The binder covered a mostly helical, largely hydrophobic surface of its target, a C4-type zinc ribbon domain-containing protein from an unclassified Verrucomicrobiota bacterium. Leucines lined one side of this patch, a proline and a methionine marked the other, and an arginine lay at its edge. Nothing here was measured: the structures were predicted, and every statement about binding was inferred from them.

Target sequence: MSTIVNDLFALQQILARGDSAPAAKMALIQPLRERVPPAILAHFLRSLACGRRGVSLVRHGVCSECHIRVARATIHSLARPTDLHLCESCGAFLMLAPEEMPEAVPAPTPLAPAGPRRRGRPATLVVA

Starting binder: SKERIRIKQFEIMFRIMDARAAGGPSEADKAEIRRMYREVIRERRRLGLSDPEFERFVEEVLRQ

Co-folded model of the target and the binder:
């Protein structure tokens, strides 16, 4: 499911393309515009009209547009498809860069069980 | 700048989409779209830029 910030980022990328036919752009814009609440879209467009980015990617804990550190609690919230966050410095909507997402990973390592079998005797490989 | 022109064109596209969703464009919609469009054309001319596909598209909308 796309989040609102993903839809805003897609709109921003469509805007940046200078060579697309207008009808094709409108076809791409229409479903995104319908999913974004009007007040959010208005803020996004106002930011663009002022010469700022509407959406900024967060990489290594830093807003890509203004290069100011983003609070750790905010970064944690960006990993969830929930509330929108604005950069406190530049006002862009914050989106965690895709490579920074802690994938919806089924635990990348097994949870370390509190099991006591870790030490005490050599483990023989047991097939069964 | 080029970026400012692109943003204004984006706003024109949004206005066209709103007008169509409301069953138009009405003559009032067209007047507003034409006003916005002329500003874009003026700015483009000042910068020596051209986007004939956008111009054709908007002019077709205004002819409806």
């Amino acid at each position: 499911m796309s989040t609102i910030v993903n839809d805003l980022f897609a709109l921003q990328q469509i805007l940046a393309r200078g060579d697309s036919a207008p009808a094709a752009k409108m076809a791409l814009i229409q479903p995104l515009r319908e999913r974004v609440p009007p007040a959010i879209l208005a803020h996004f467009l106002r930011s663009l009209a002022c010469g700022r980015r509407g959406v900024s990617l967060v990489r290594h804990g830093v807003c890509s547009e203004c290069h100011i550190r983003v609070a750790r609690a905010t970064i944690h919230s960006l990993a969830r498809p929930t509330d929108l966050h604005l950069c406190e410095s530049c006002g862009a909507f914050l989106m965690l860069a895709p490579e920074e997402m802690p994938e919806a990973v089924p635990a990348p390592t097994p949870l370390a069980p509190a099991g006591p079998r870790r030490r005490g005797r050599p483990a023989t490989l047991v097939v069964a | 700048s080029k970026e400012r022109i692109r943003i204004k064109q984006f706003e024109i596209m949004f206005r066209i989409m709103d007008a169509r969703a409301a069953g138009g464009p009405s003559e009032a919609d067209k007047a507003e779209i034409r006003r916005m469009y002329r500003e874009v054309i003026r700015e483009r001319r000042r910068l020596g830029l051209s986007d004939p596909e956008f111009e054709r598209f908007v002019e077709e909308v205004l002819r409806q």

The 64-residue minibinder met the target mainly through its first helix, with help from its third. Each mutant was made from the best design so far, the incumbent, and compared with it.

## Mutant 1

The binder's swaps were Arg6 to Phe, Asp18 to Val and Phe54 to Tyr. On the target, Arg6 had grazed Leu15, Ala16 and Gly18, Asp18 had formed a salt bridge with Arg33, and Phe54 had rested on Pro22. Put simply, the trio was predicted to make the binder stick far less tightly, and the starting design stayed. No reliable pose emerged. Valine could not have kept the salt bridge, but no single swap could be blamed.

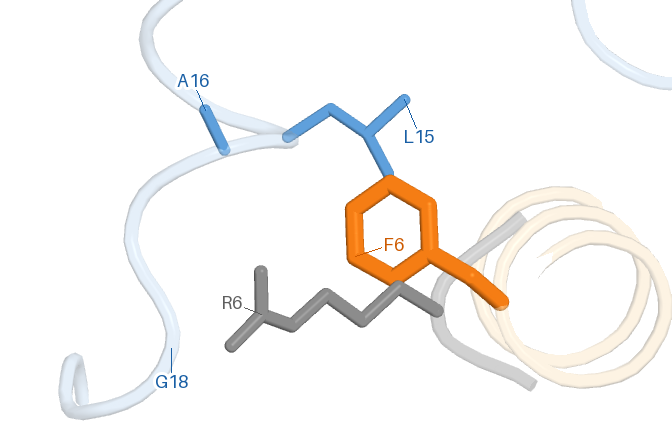
Arg6 to Phe, overlaid on the earlier pose, with the old side chain gray, the new one orange, and target Leu15, Ala16 and Gly18 blue. Only one of the repeated predictions is pictured each time, with dashes for its possible hydrogen bonds; the description keeps to bonds found in a majority of the models.

## Mutant 2

Three swaps fell on the binder's first helix: Ile7 to Phe, Phe10 to Tyr and Met17 to His. Ile7 had touched target Leu48 and Ala49; Phe10, target Leu11, Leu15 and Ile29; and Met17, target Met26, Ile29, Gln30 and Arg33. When these were introduced, predicted binding was greatly weakened, and they were dropped. The binder could not be placed with confidence. Extra bulk or polar groups may have suited this greasy surface poorly.

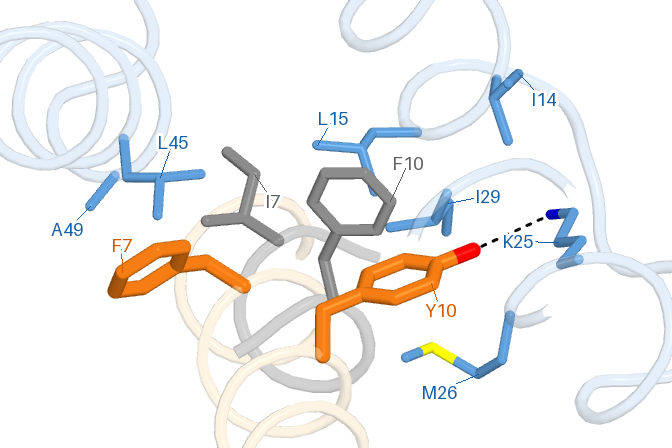
Phe10 to Tyr and Ile7 to Phe, near target Leu15, Ile29, Leu45 and Ala49.

## Mutant 3

The lone swap was binder Glu11 to Asp, at a position that had only brushed target Ala49. It probably left the binder holding less tightly, according to the prediction, and was not kept. The pose became uncertain, which so faint a contact did not explain. Aspartate favors helices less than glutamate does, so the cost may have lain within the binder.

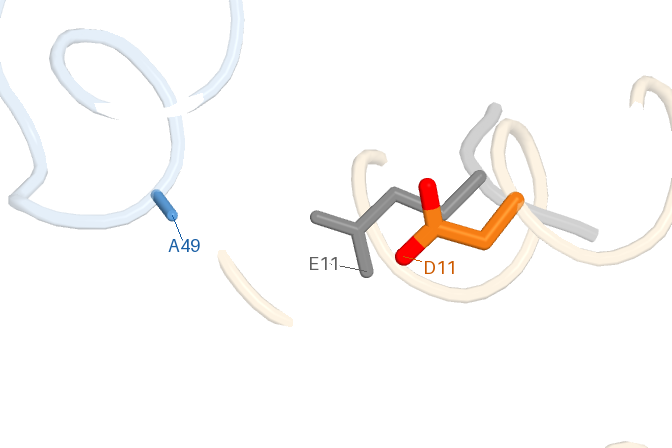
Glu11 to Asp, beside target Ala49.

## Mutant 4

Binder Phe10, nestled against target Leu11, Leu15 and Ile29, was swapped to Leu. The binder was predicted to stick more tightly, and this mutant became the incumbent.

Leu10 kept target Leu15 and Ile29 and traded Leu11 for Leu45. Elsewhere, binder Glu53 reached target Pro22, while binder Phe14 lost target Leu45 and binder Met17 lost target Arg33. A smaller, branched side chain may have fitted among these aliphatic residues better than a flat ring.

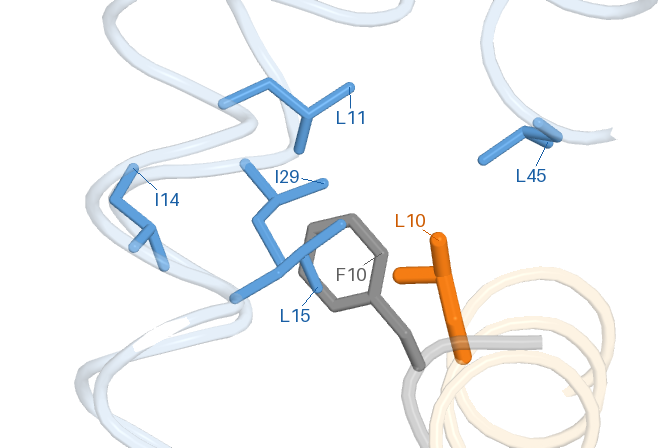
Phe10 to Leu, among target Leu11, Leu15, Ile29 and Leu45.

## Mutant 5

This mutant combined binder Arg20 to Tyr, Glu53 to Asp and Phe57 to Met. Arg20 had skimmed target Met26, Glu53 had leaned on target Pro22, and Phe57 had covered target Pro22, Ala23 and Met26. With these in the incumbent, computed binding was sharply weakened, so none was retained. No dependable pose remained to inspect, though losing the ring at position 57 was one plausible cause.

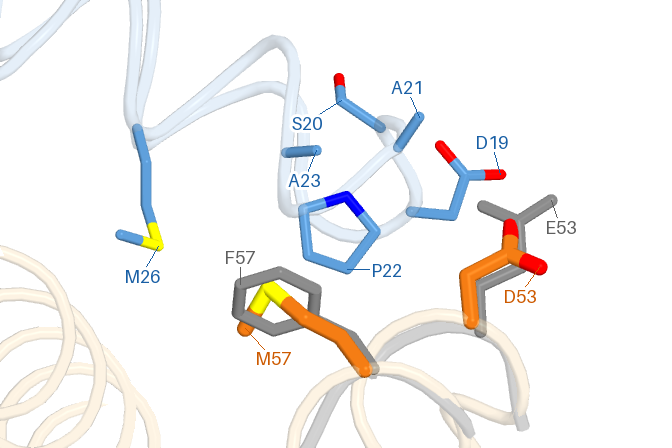
Phe57 to Met and Glu53 to Asp, overlaid on the earlier pose near target Pro22, Ala23 and Met26.

## Mutant 6

The binder received Ile7 to Val, Met13 to Phe and Tyr37 to Asn. Ile7 had lain against target Leu48 and Ala49, and Met13 against target Pro22 and Met26; Tyr37, on the second helix, had made no lasting target contact. The set probably left the binder gripping more tightly, as modelled, and all three were carried forward.

Val7 preserved the old contacts and Asn37 stayed clear of the target. Phe13 added target Lys25 and Ile29, and binder Leu10 reached target Leu11. The broader ring may have filled this spot better, although it was not tested alone.

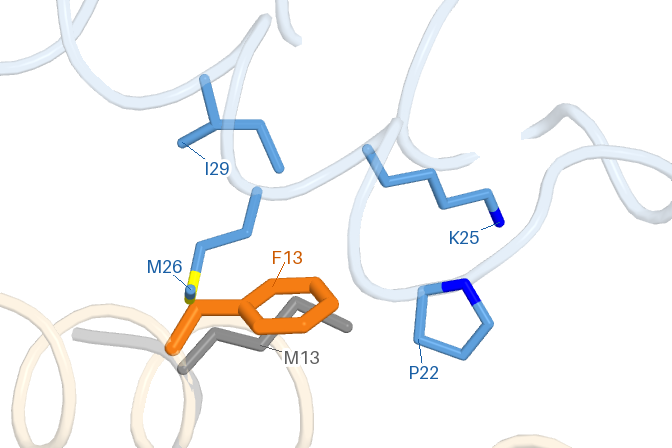
Met13 to Phe, with target Pro22, Lys25, Met26 and Ile29.

## Mutant 7

Binder Phe54, whose ring lay on target Pro22, was swapped to Val. Put simply, the binder was expected to stick much less tightly, and the incumbent stood.

Val54 made no steady contact with the target. Binder Val7 gained target Leu45 and binder Phe14 gained target Ile29, but binder Phe13 lost Ile29 and binder Glu3 lost target Gly51. Aromatic rings stack well against proline, and valine was probably too short to substitute.

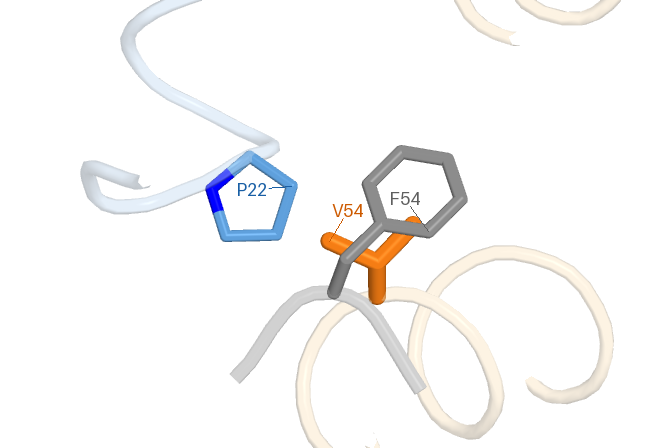
Phe54 to Val, beside target Pro22.

## Mutant 8

The binder's swaps were Phe13 to Leu, Ile16 to Val and Arg20 to Val. Phe13 had spanned target Pro22, Lys25, Met26 and Ile29, while Ile16 had pressed on Met26 and Arg20 had grazed it. When these entered the incumbent, modelled binding was weakened, and they were discarded.

Leu13 and Val16 touched only target Met26, and Val20 fell out of reach. Although binder Glu53 picked up target Ala21, the smaller side chains probably left too much surface uncovered.

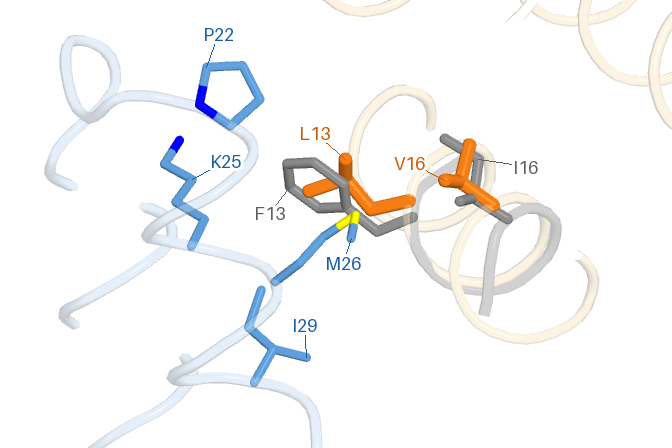
Phe13 to Leu and Ile16 to Val, facing target Pro22, Lys25, Met26 and Ile29.

## Mutant 9

Next came binder Glu3 to Gly, Lys8 to Leu and Ala21 to Lys. Only Glu3 had made a steady contact, with target Gly51. The prediction was that these probably left the binder holding more tightly, and the mutant took over as incumbent.

Gly3 lightly touched target Leu48 and Ala49, Leu8 stayed off the target, and Lys21 sat near target Arg33, a pairing of like charges. Those contacts did not explain the gain. However, binder Arg6 now settled on target Leu15 and binder Val7 reached target Leu45, so the helix may have seated more closely.

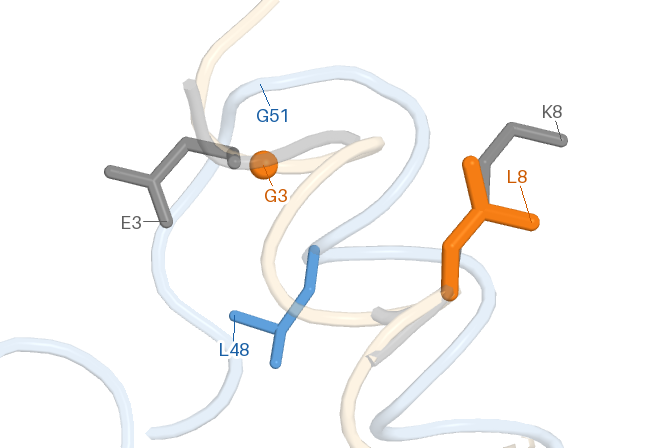
Glu3 to Gly and Lys8 to Leu, with target Leu48 and Gly51.

## Mutant 10

The binder took Gly3 to Gln, Phe13 to Met and Met17 to Tyr. On the target, Gly3 had brushed Leu48 and Ala49, Phe13 had covered Pro22, Lys25, Met26 and Ile29, and Met17 had touched Met26, Ile29 and Gln30. The binder was predicted to stick far less tightly, and the incumbent remained.

Gln3 hydrogen-bonded to the target's backbone at Leu48 and Arg52, and binder Phe14 gained target Met26 and Ile29. Yet Met13 and Tyr17 both lost Ile29, binder Leu10 lost target Leu11 and Leu45, and binder Arg6 slipped off target Leu15. The new bonds apparently could not repay the lost packing.

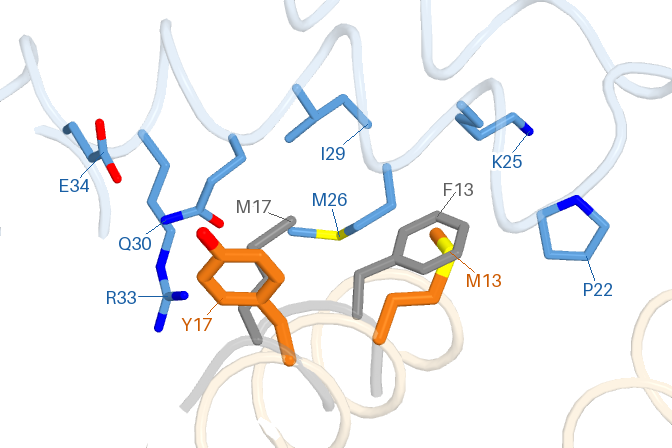
Met17 to Tyr and Phe13 to Met, near target Pro22, Met26, Ile29 and Gln30.

## Mutant 11

Binder Phe14, which lay against target Arg33 and Leu41, was swapped to Trp. When the tryptophan was introduced, predicted binding was severely weakened, and the swap was abandoned. Trp14 kept both contacts and added target Leu45, so the contacts did not account for the loss. The larger ring may have crowded the site.

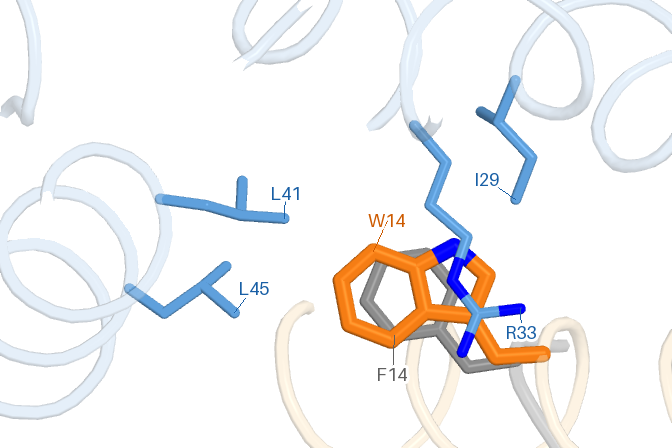
Phe14 to Trp, among target Ile29, Arg33, Leu41 and Leu45.

## Mutant 12

Binder Arg6 to Phe was now tried alone, with the arginine resting on target Leu15 and Ala16. In the model it probably left the binder holding about as tightly, so the incumbent stayed.

Phe6 touched the same residues, and binder Glu53 gained target Ala21. Arginine's hydrocarbon stem and a ring seemed to serve equally well. This cast suspicion on the other swaps in mutant 1, although the background had since changed.

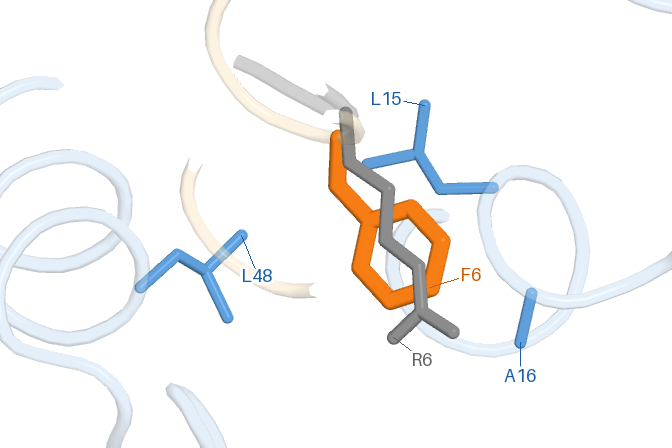
Arg6 to Phe, near target Leu15, Ala16 and Leu48.

## Mutant 13

This mutant carried binder Phe13 to Glu, Asp18 to Tyr and Lys21 to Asn. Phe13 had covered the target patch from Pro22 to Ile29, Asp18 had paired with target Arg33, and Lys21 had sat near that arginine. Put simply, the swaps were predicted to make the binder stick much less tightly, and they were set aside. No trustworthy pose was found. Putting a charge on a hydrophobic patch and removing a salt bridge were both plausible costs.

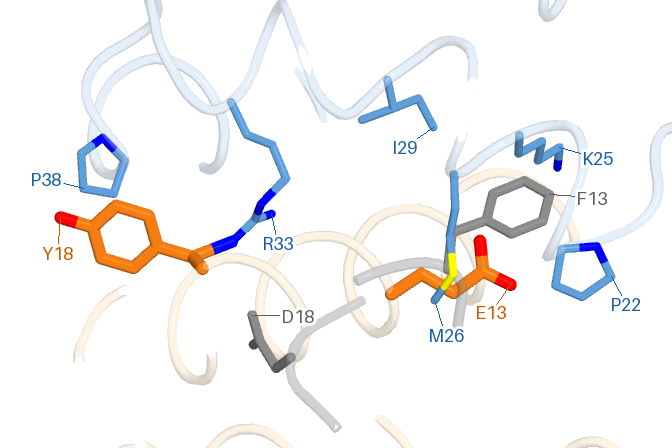
Phe13 to Glu and Asp18 to Tyr, with target Pro22, Met26, Ile29 and Arg33.

## Mutant 14

Binder Phe14, in contact with target Arg33 and Leu41, was swapped to Ile. With this in the incumbent, computed binding was left essentially unchanged, and the phenylalanine stayed.

Ile14 touched only target Arg33, and binder Met17 lost target Ile29. Taken with the tryptophan result, this suggested that position 14 tolerated a smaller hydrophobic side chain more readily than a larger one.

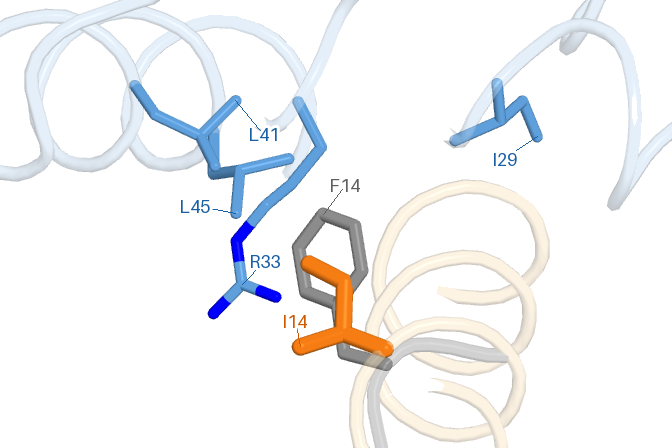
Phe14 to Ile, among target Ile29, Arg33, Leu41 and Leu45.

## Mutant 15

The binder's swaps were Leu10 to Lys, Lys21 to Arg and Phe57 to Tyr. On the target, Leu10 had sat among Leu11, Leu15, Ile29 and Leu45, Lys21 near Arg33, and Phe57 over Pro22, Ala23 and Met26. They probably left the binder holding far less tightly, by prediction, and were not adopted. The model gave no credible placement. Burying lysine's charge among aliphatic residues was a likely cost, though it was not isolated.

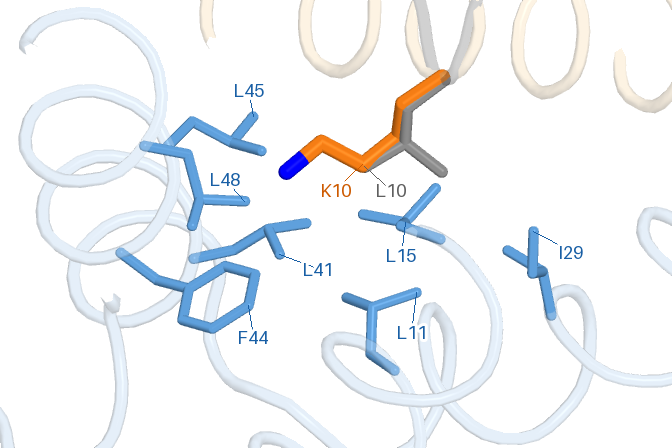
Leu10 to Lys, overlaid on the earlier pose among target Leu11, Leu15, Ile29 and Leu45.

## Mutant 16

The binder received Phe13 to Leu, Ile16 to Met and Phe57 to Tyr. All three old residues had touched target Met26; Phe13 also reached Pro22, Lys25 and Ile29, and Phe57 reached Pro22 and Ala23. The binder was expected to stick far less tightly, and the incumbent held.

Met16 and Tyr57 preserved the old contacts, but Leu13 merely skimmed target Met26 and Ile29. Binder Phe14 gained a backbone hydrogen bond with target Arg33, while binder Val7 lost target Leu45. As in mutant 8, thinner packing at position 13 may have contributed.

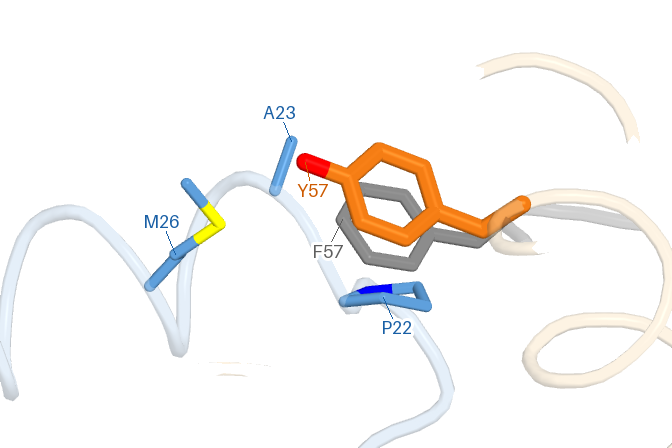
Phe57 to Tyr, facing target Pro22, Ala23 and Met26.

## Mutant 17

Here the binder carried Asp18 to Tyr, Glu53 to Met and Phe57 to Met. Asp18 had bridged to target Arg33, Glu53 had touched target Pro22, and Phe57 had covered target Pro22, Ala23 and Met26. When these were introduced, predicted binding was greatly weakened, and the incumbent was kept.

Tyr18 found no steady partner, both methionines touched only target Pro22, and binder Met17 lost target Ile29. The missing salt bridge and the reduced coverage could both have mattered.

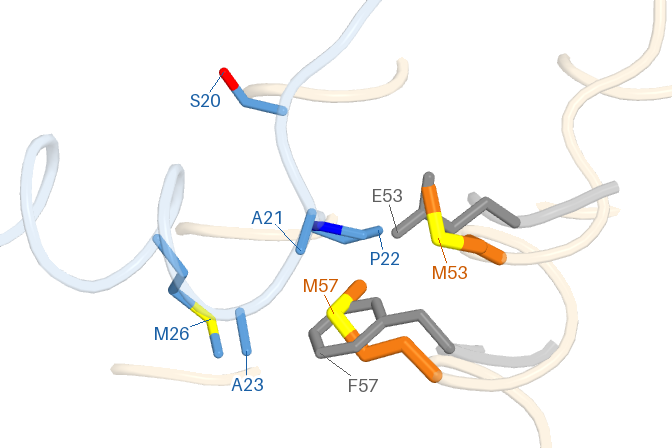
Phe57 to Met and Glu53 to Met, near target Pro22, Ala23 and Met26.

## What the target favored

The best design overall was mutant 9, which also carried the swaps of mutants 4 and 6. It had a confidently modelled interface and was predicted to bind far better than the start.

Final binder: SKGRIRVLQLEIFFRIMDARKAGGPSEADKAEIRRMNREVIRERRRLGLSDPEFERFVEEVLRQ

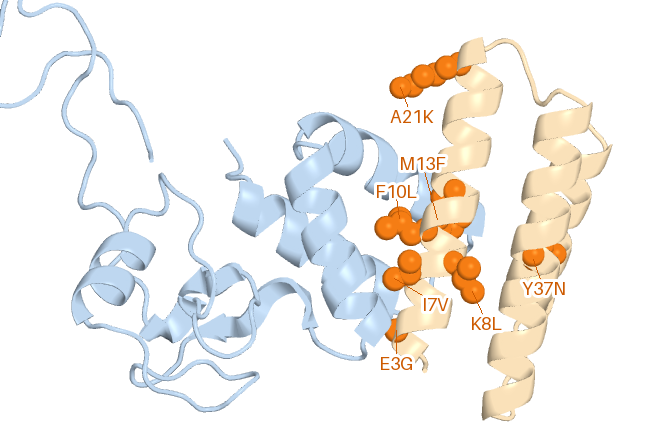
The final complex, with the target pale blue, the binder pale orange, and side chains that differ from the start as orange spheres.

The predictions favored hydrophobic side chains of well-matched size. On the binder's first helix, that meant leucine at 10 among the target's leucines and Ile29, and phenylalanine at 13 across target Pro22, Lys25, Met26 and Ile29. Binder Val7 covered target Leu45, Leu48 and Ala49, while binder Ile16 and Met17 met target Met26. Position 14 accepted phenylalanine or isoleucine, and position 6 arginine or phenylalanine.

On the third helix, the predictions favored phenylalanines at 54 and 57 over target Pro22, and at the edge, binder Asp18 paired with target Arg33. The evidence was firmest for Leu10 and Phe54, since positions 13, 17, 18 and 57 changed only alongside others.

The predictions argued against tryptophan at binder position 14, valine at 54 and aspartate at 11. Less directly, they disfavored charges at 10 or 13, smaller side chains at 13, and giving up the salt bridge.